The target was an immunoglobulin domain-containing protein from an unclassified Flavobacterium, and the sequence used may be just one domain of it. Its site combined several strands with their neighboring loops, a surface of mixed polar and hydrophobic side chains. The binder was an antibody Fv, made of heavy and light variable domains. Nothing described here was measured; every structure and every effect on binding was predicted.

Target sequence: SPQARTDTVNTITSAIGGSTTLTMYEDGRFTPDETFQWYKNNFIILGATSRQYMLTNLKASDSGVYTCKAYHTTNPDMSPLVLEREPLTLNVINCTPIVGTIIVVR

Starting design: VH: EVQLVESGGGLVQPGGSLRLSCAASGFTSPRDAIHWVRQAPGKGLEWIGEIFPKIGLTNVHEKFKDRFTISVDKAKNSAYLQMNSLRAEDTAVYYCTRSNPGDDGLVRLDVWGQGTLVTVSS VL: DIQLTQSPSSLSASVGDRVTITCRASESLSRGNGENLQWYQQKPGKAPKLLIYAASSLQSGVPSRFSGSGSGTDFTLTISSLQPEDFATYYCQQNDSSLTFGQGTKLEIK

Computed backbone of the complex, before any changes:
């Protein structure tokens, strides 16, 4: 399959009760006929079929390694092209990050 | 308009196999998914798995992975549930149902077939 | 998998009554896309019918006497003025972790 565009945010740290958005194709340049599927720890996340996967009211159990596959199907007689995002680690913690420094991993 | 019709149910002995069909029409998006949901007599609803017909992606609940397979025949506009090593507890009405998830991540099962009864008995 | 527990398991009510049914999730269902909770109605011998999605959004074609509310782990389906055709079993459903249904609440009309 074609080489995936590199996404640069591969670690996110957030507080319990906070919010975050996981993104495939961080630069926003993608074709309209693509569809997506998000996975957590290699298990499918049912219904998470958009380029962005938004999590609010975060729980400790939301911590994990997320990936996303993009499916591009333009000819019914061809196998769909599949691109996979570099893994993204989400860390959901019990406390506010250290004051004066918010660690944003891109 | 999306329409779904199940068929293939019937009486089968324990240990046997059965393939259910879901004739589907009106699906236009790669994000459309067909789900299989079953309901044992007098009991609640149980999700079995899904397939995205346009892209071929399938997901079957871990409980069923070793015995049930979901597939699609694009030429016939049909999805299938292949059930092997059937047991008495698999006796249920089996539904196929559609979801077209939006950007909200919800699985909304908004179109259902009429159901087909599978009875597993000696 | 997230477990959904409905209360009550069954109830009887009269035409015109206000009826509430609850669904409790073992984990929060709140996400950036709203609440991951759907409600279905199933009449005897028929397939389920989607009533409410995202906890409170009414599906097209569903009468306005049906409404949903709640957030996090506690959700309620309300029928504001019960009609004879509302005799059915009601199920809640989530897909935040796998896809599961509540055990159902059977509503009988007195």
């Amino acid at each position: 399959s074609p080489q995936a565009r590199t996404d640069t945010v591969n670690t996110i740290t957030s507080a319990i009760g906070g919010s975050t958005t996981l993104t495939m194709y961080e630069d926003g340049r993608f074709t309209p006929d693509e569809t997506f599927q998000w996975y957590k720890n290699n298990f499918i996340i049912l219904g998470a079929t958009s380029r962005q996967y938004m999590l609010t009211n975060l729980k400790a159990s939301d911590s994990g390694v997320y990936t996303c596959k993009a499916y591009h199907t333009t000819n019914p007689d061809m196998s769909p092209l599949v691109l996979e995002r570099e893994p993204l680690t989400l860390n959901v913690i019990n406390c506010t990050p250290i004051v004066g420094t918010i660690i944003v991993v891109r | 308009e999306v329409q779904l019709v199940e068929s293939g149910g019937g009486l089968v002995q324990p240990g046997g196999s059965l393939r259910l069909s879901c004739a589907a029409s009106g699906f236009t998006s790669p994000r459309d998914a067909i789900h299989w949901v079953r309901q044992a007599p007098g009991k609640g609803l149980e999700w079995i798995g899904e397939i995205f017909p346009k892209i071929g992606l399938t997901n079957v609940h871990e409980k069923f992975k070793d015995r049930f397979t979901i597939s699609v025949d694009k030429a016939k506009n049909s999805a299938y549930l292949q059930m092997n090593s059937l047991r008495a507890e698999d006796t249920a009405v089996y539904y196929c149902t559609r979801s077209n998830p939006g950007d909200d991540g919800l699985v909304r099962l908004d179109v259902w077939g009429q159901g087909t009864l599978v009875t597993v008995s000696s | 998998d997230i477990q959904l527990t409905q209360s009550p398991s069954s109830l009887s009510a009269s035409v015109g009554d206000r009826v509430t049914i609850t669904c409790r999730a073992s984990e929060s269902l709140s996400r950036g896309n709203g609440e991951n909770l759907q409600w279905y109605q199933q009449k005897p011998g028929k397939a389920p019918k989607l009533l409410i999605y995202a906890a409170s959004s009414l599906q097209s074609g569903v009468p306005s006497r049906f409404s949903g509310s709640g957030s996090g782990t506690d959700f309620t389906l309300t029928i504001s003025s019960l009609q004879p055709e509302d005799f059915a079993t009601y199920y809640c459903q989530q897909n935040d972790s796998s896809l599961t249904f509540g055990q159902g609440t059977k509503l009988e009309i007195k």

Numbering runs sequentially along each chain and follows no antibody scheme. Binder residues are marked heavy or light, and unmarked residues belong to the target. Each trial was built on the running best, initially the starting design, and compared with it.

Trial 1 put lysine in place of heavy Leu57, in CDR-H2, and affinity was estimated to be lower than that of the running best. The leucine had rested against Gln37 and Tyr71 on the target's strands. With lysine, the complex could not be modelled reliably, so its contacts were unknown. A charged tip may have been a poor substitute for a branched hydrocarbon beside the tyrosine ring.

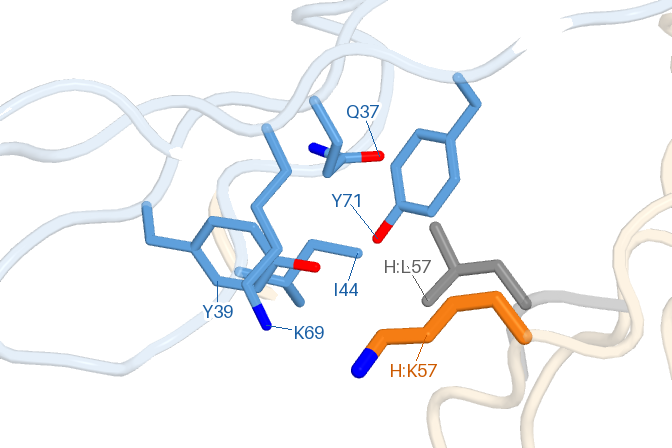
Lysine in place of heavy Leu57 near Gln37 and Tyr71, with the old side chain gray, the new one orange and target residues blue. Only one of the repeated predictions is pictured each time, with dashes for its possible hydrogen bonds; the text goes by what most predictions agree on, which may be fewer bonds.

In trial 2, with glutamine in place of light Arg31 in CDR-L1, predicted affinity stayed about level. The arginine had lain against Leu55, made a backbone hydrogen bond to Thr56 and paired with Asp62, while sitting near the like charge of Lys59. Glutamine only grazed Asp62. The salt bridges from light Glu27 and light Asp96 to Lys59 also disappeared, while heavy Lys54 and heavy Ile55 reached Thr73. The gains may have offset the losses, or these exposed charge pairs may have been worth little.

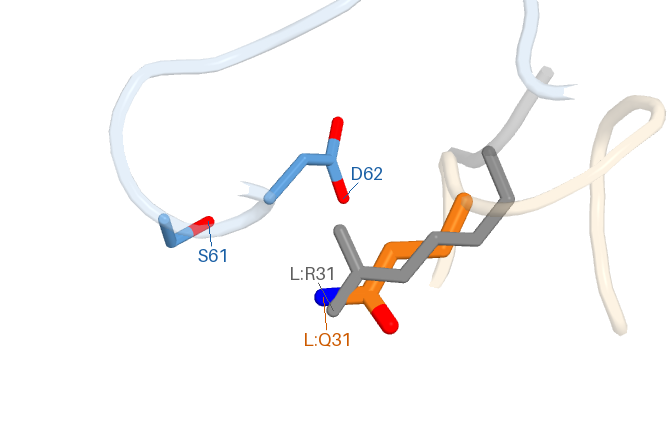
Glutamine in place of light Arg31 near Ser61 and Asp62, with the old binder laid onto the new pose.

Trial 3 evaluated glutamate in place of heavy Asp103, in CDR-H3, and the result was modelled as about as tight a binder as the running best. Aspartate had hydrogen-bonded to Ser50, which the longer glutamate merely brushed. Heavy Arg31 lost a hydrogen bond to Thr49, and new packing appeared at Thr73 and Gly47. The bond to Ser50 therefore looked dispensable.

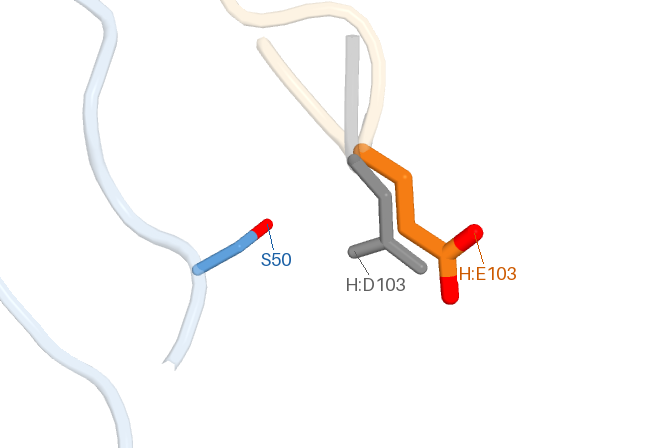
Glutamate in place of heavy Asp103, beside Ser50.

For serine in place of light Gly32, in trial 4, the prediction was that binding held steady. Serine preserved the glycine's backbone hydrogen bond to Thr56, added one to the backbone of Met54, and leaned against both residues. CDR-L1 had room for a side chain here, but the extra contact brought no clear benefit.

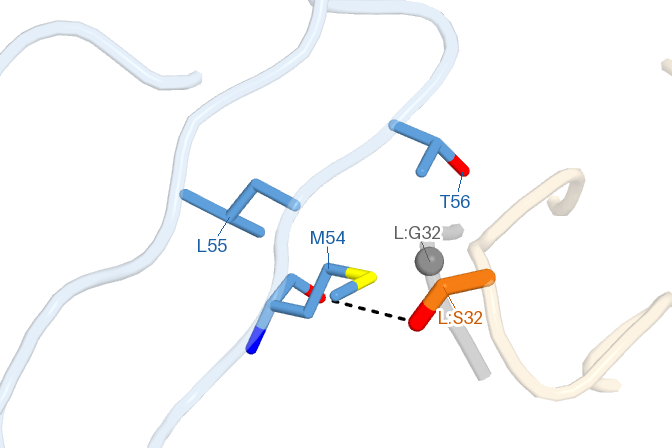
Serine in place of light Gly32, alongside Met54, Leu55 and Thr56.

When the binder took on isoleucine in place of light Asn95 in trial 5, the computed result was a large loss of binding. This CDR-L3 asparagine had hydrogen-bonded to the backbone of Leu46, in a target loop also held by heavy Trp47 and heavy Val107. The variant gave no trustworthy pose. Isoleucine cannot form that side-chain bond, and its branching may have crowded the loop.

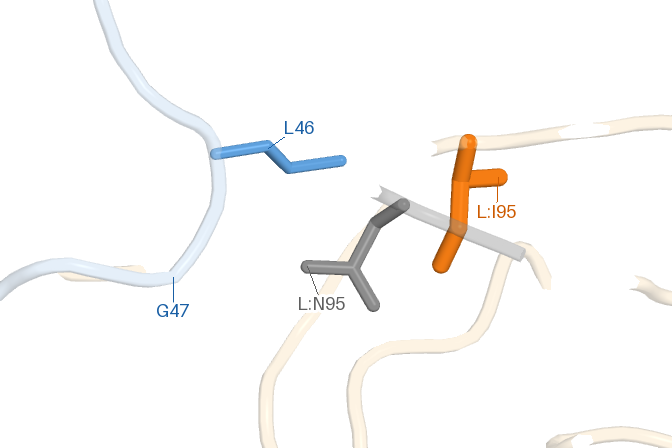
Isoleucine in place of light Asn95, near Leu46 and Gly47.

Against the running best, serine in place of light Asn95, in trial 6, was predicted to leave a far poorer binder. Again no dependable pose emerged. Serine is small, so crowding could not explain both results. Its hydroxyl may have been too short to take over the asparagine's bond to Leu46, leaving a polar group poorly partnered.

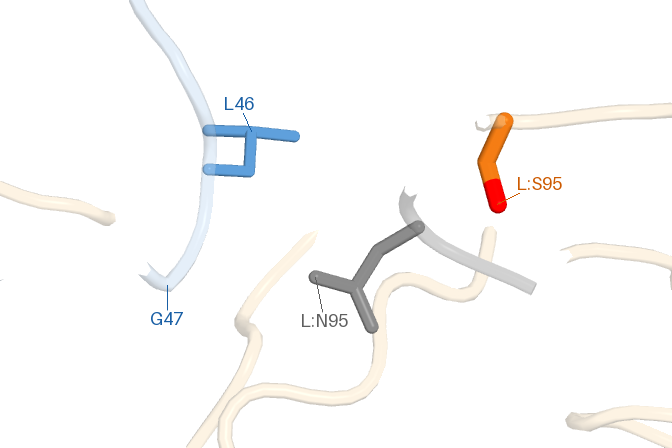
Serine in place of light Asn95, near Leu46 and Gly47.

Trial 7 put proline in place of heavy Gly102, and affinity was estimated to be close to that of the running best. The glycine had only skimmed Thr49 and Ser50, and proline made no lasting contact. Heavy Asp103 lost its bond to Ser50, while light Arg31 gained one to the backbone of Thr56. This part of CDR-H3 apparently tolerated a stiffer residue.

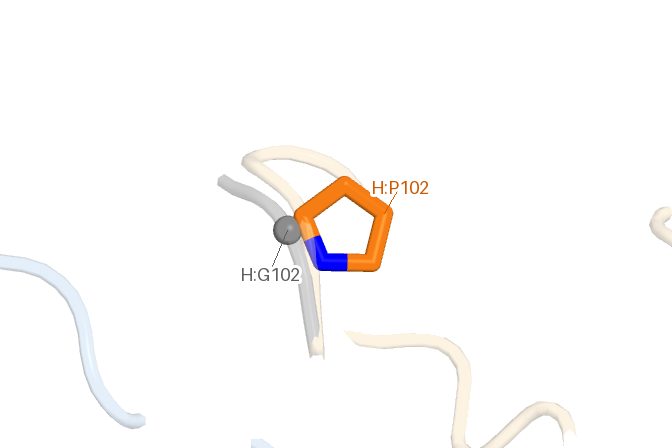
Proline in place of heavy Gly102, with no target residue close enough to be drawn.

With histidine in place of light Gly32, in trial 8, predicted affinity again stayed level. Histidine made the same hydrogen bonds as serine had and spread across Met54, Leu55 and Thr56. Elsewhere, contacts formed with Leu46 and Gly47, while light Glu27 and light Ser28 let go of Lys59. Neither a small nor a large side chain had improved on glycine, so the starting design remained the running best.

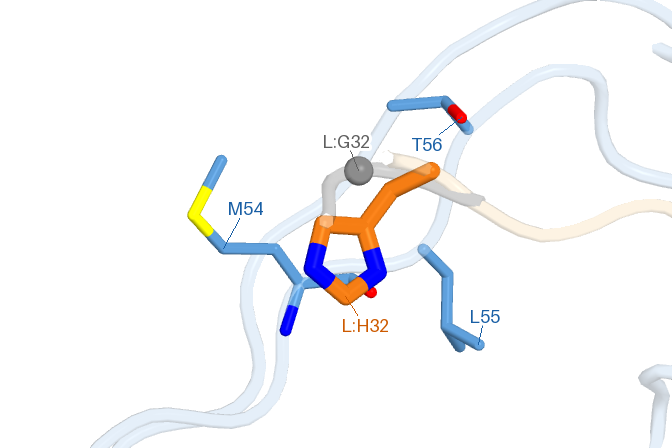
Histidine in place of light Gly32, alongside Met54, Leu55 and Thr56.

Trial 9 combined threonine in place of heavy Pro101 with alanine in place of light Asn95, and the result was modelled as a tighter binder. Proline had scarcely met Gly47 and Thr49, whereas threonine settled against Gly47 and hydrogen-bonded to Thr49. Alanine traded the asparagine's hydrogen bond for nonpolar contact with Leu46, and neighboring light Asp96 bonded to that leucine backbone to backbone. Heavy Arg31 lost a bond to Thr49, and light Glu27 and light Ser28 released Lys59.

Neither edit could be credited alone, but the asparagine's bond was evidently not essential in this setting. A methyl group may have suited Leu46 by avoiding both isoleucine's bulk and serine's polarity, or the threonine may have compensated. Both edits were carried forward.

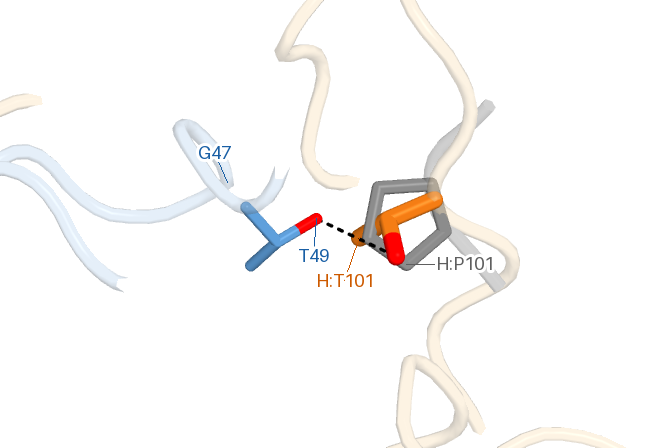
Threonine in place of heavy Pro101, beside Gly47 and Thr49.

For trial 10, serine in place of heavy Gly105 together with histidine in place of light Ser98, the prediction was that binding held steady. The glycine had hovered near Leu46, Gly47 and Ala48, and serine made firmer contact with Ala48 and Tyr53. Histidine, like the serine it replaced in CDR-L3, hardly reached Leu46. The added packing earned no clear gain, and neither edit was kept.

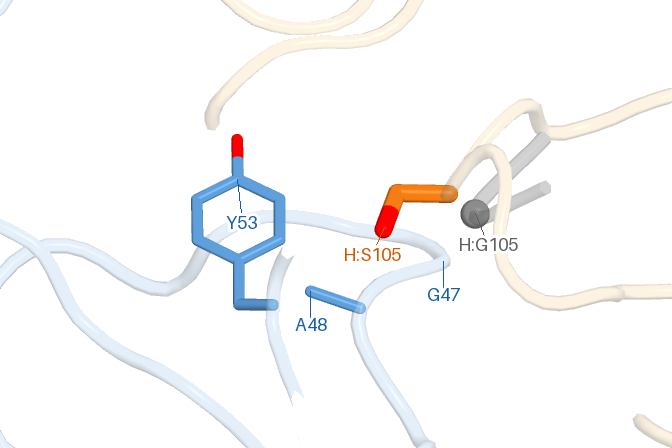
Serine in place of heavy Gly105, near Gly47, Ala48 and Tyr53.

When the binder took on arginine in place of light Ser30 in trial 11, the computed result was an improvement in binding. Serine had made only glancing contact with Lys59. Arginine hydrogen-bonded to Thr56, and light Asn33 came to rest on Met54. The long side chain, tipped with hydrogen-bond donors, plausibly secured CDR-L1 against this strand. This design became the running best.

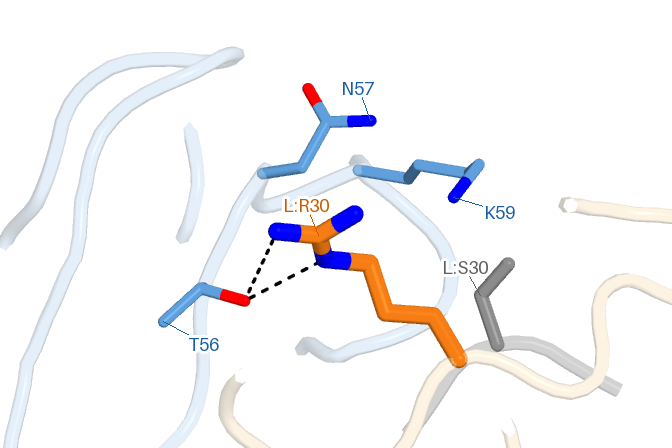
Arginine in place of light Ser30, near Thr56, Asn57 and Lys59.

In trial 12, leucine in place of light Asn33 and asparagine in place of light Ala95 were together predicted to leave a poorer binder. Leucine touched Met54, as its predecessor had. The restored asparagine kept contact with Leu46 and regained the bond to its backbone. Light Gly32 added a backbone bond to Met54, while heavy Arg31 slipped off Thr49. These contacts did not readily explain the decline, which could not be assigned to either edit.

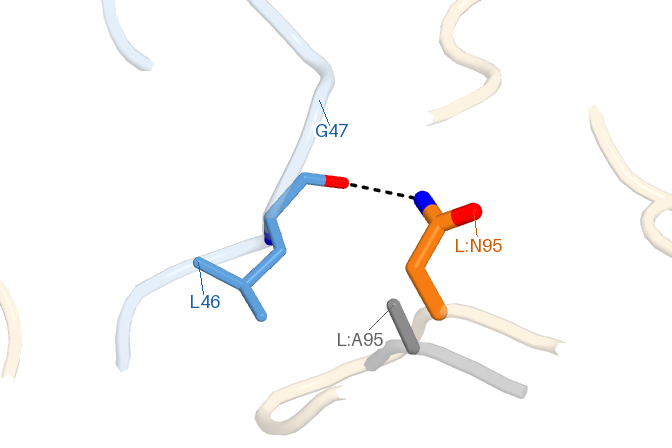
Asparagine in place of light Ala95, near Leu46 and Gly47.

Trial 13 paired arginine in place of heavy Glu50 with alanine in place of light Arg31, and affinity was estimated to be far lower than that of the running best. The CDR-H2 glutamate had sat at the fringe of Ile44 and Leu46. Light Arg31 had by then shifted, bonding to the backbone of Leu46 and lying against Tyr53. The variant could not be placed reliably on the target. Removing that arginine's support, or introducing a bulky cation beside hydrophobic residues, could each have been responsible.

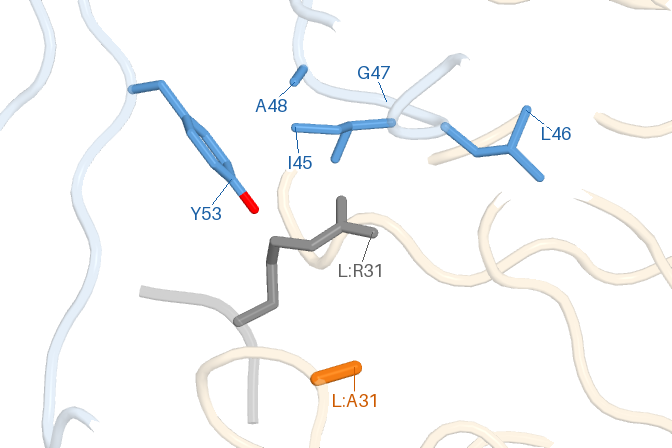
Alanine in place of light Arg31, near Leu46, Gly47, Ala48 and Tyr53.

With arginine in place of heavy Phe52, in trial 14, predicted affinity rose above the running best. The CDR-H2 phenylalanine had simply leaned on Thr49. Arginine kept that contact and added hydrogen bonds to Thr35, Gln37 and the backbone of Phe36, although heavy Arg31 and heavy Thr101 lost their bonds to Thr49. Its guanidinium group probably suited polar strand atoms that a phenyl ring could not hydrogen-bond with. The edit was carried forward.

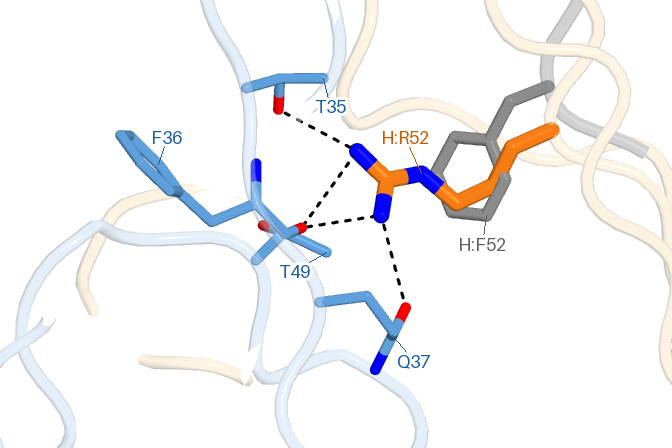
Arginine in place of heavy Phe52, among Thr35, Phe36, Gln37 and Thr49.

Trial 15 evaluated serine in place of heavy Asp103, and the result was modelled as about as tight a binder as the running best. The hydrogen bond to Ser50 gave way to a faint touch, much as with glutamate. Neither that bond nor the negative charge seemed to matter much, and aspartate stayed.

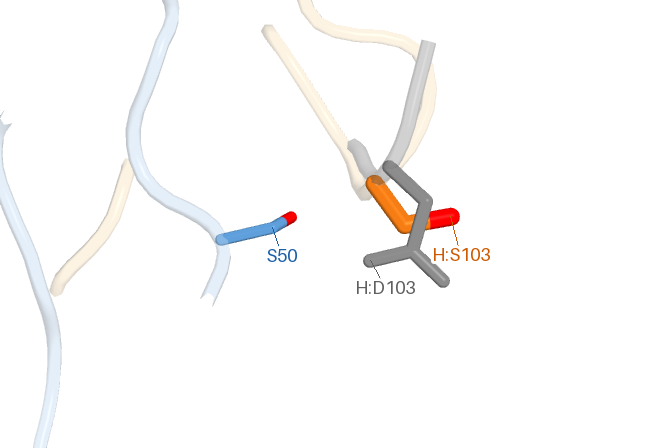
Serine in place of heavy Asp103, beside Ser50.

The best design overall came from trial 14 and carried heavy Arg52, heavy Thr101, light Arg30 and light Ala95. It was predicted to bind far better than the starting design, with a confidently modelled interface.

Final design: VH: EVQLVESGGGLVQPGGSLRLSCAASGFTSPRDAIHWVRQAPGKGLEWIGEIRPKIGLTNVHEKFKDRFTISVDKAKNSAYLQMNSLRAEDTAVYYCTRSNTGDDGLVRLDVWGQGTLVTVSS VL: DIQLTQSPSSLSASVGDRVTITCRASESLRRGNGENLQWYQQKPGKAPKLLIYAASSLQSGVPSRFSGSGSGTDFTLTISSLQPEDFATYYCQQADSSLTFGQGTKLEIK

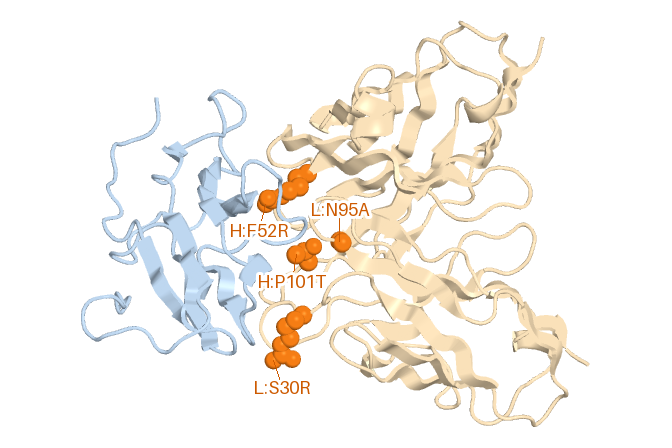
The whole final complex, with the target pale blue, the binder pale orange and side chains that differ from the start as orange spheres.

The predictions favored a binder that surrounded the target's Leu46 loop and gripped the strands on either side. Heavy Trp47, heavy Glu50, heavy Val107 and light Ala95 enclosed Leu46, while light Arg31 and light Asp96 bonded to its backbone. Small side chains, alanine at light 95 and threonine at heavy 101 against Gly47, were favored as a pair. On the strands, the predictions favored long hydrogen-bond donors: arginine at heavy 52 for Thr35, Phe36 and Gln37, and at light 30 for Thr56. Hydrophobic heavy Ile55 and heavy Leu57 covered Tyr71 and Gln37.

They disfavored lysine at heavy 57, isoleucine or serine at light 95, leucine at light 33 combined with asparagine at light 95, and arginine at heavy 50 combined with alanine at light 31. Salt bridges to Lys59, larger side chains at light 32 and changes at heavy 102 or 103 offered little predicted advantage.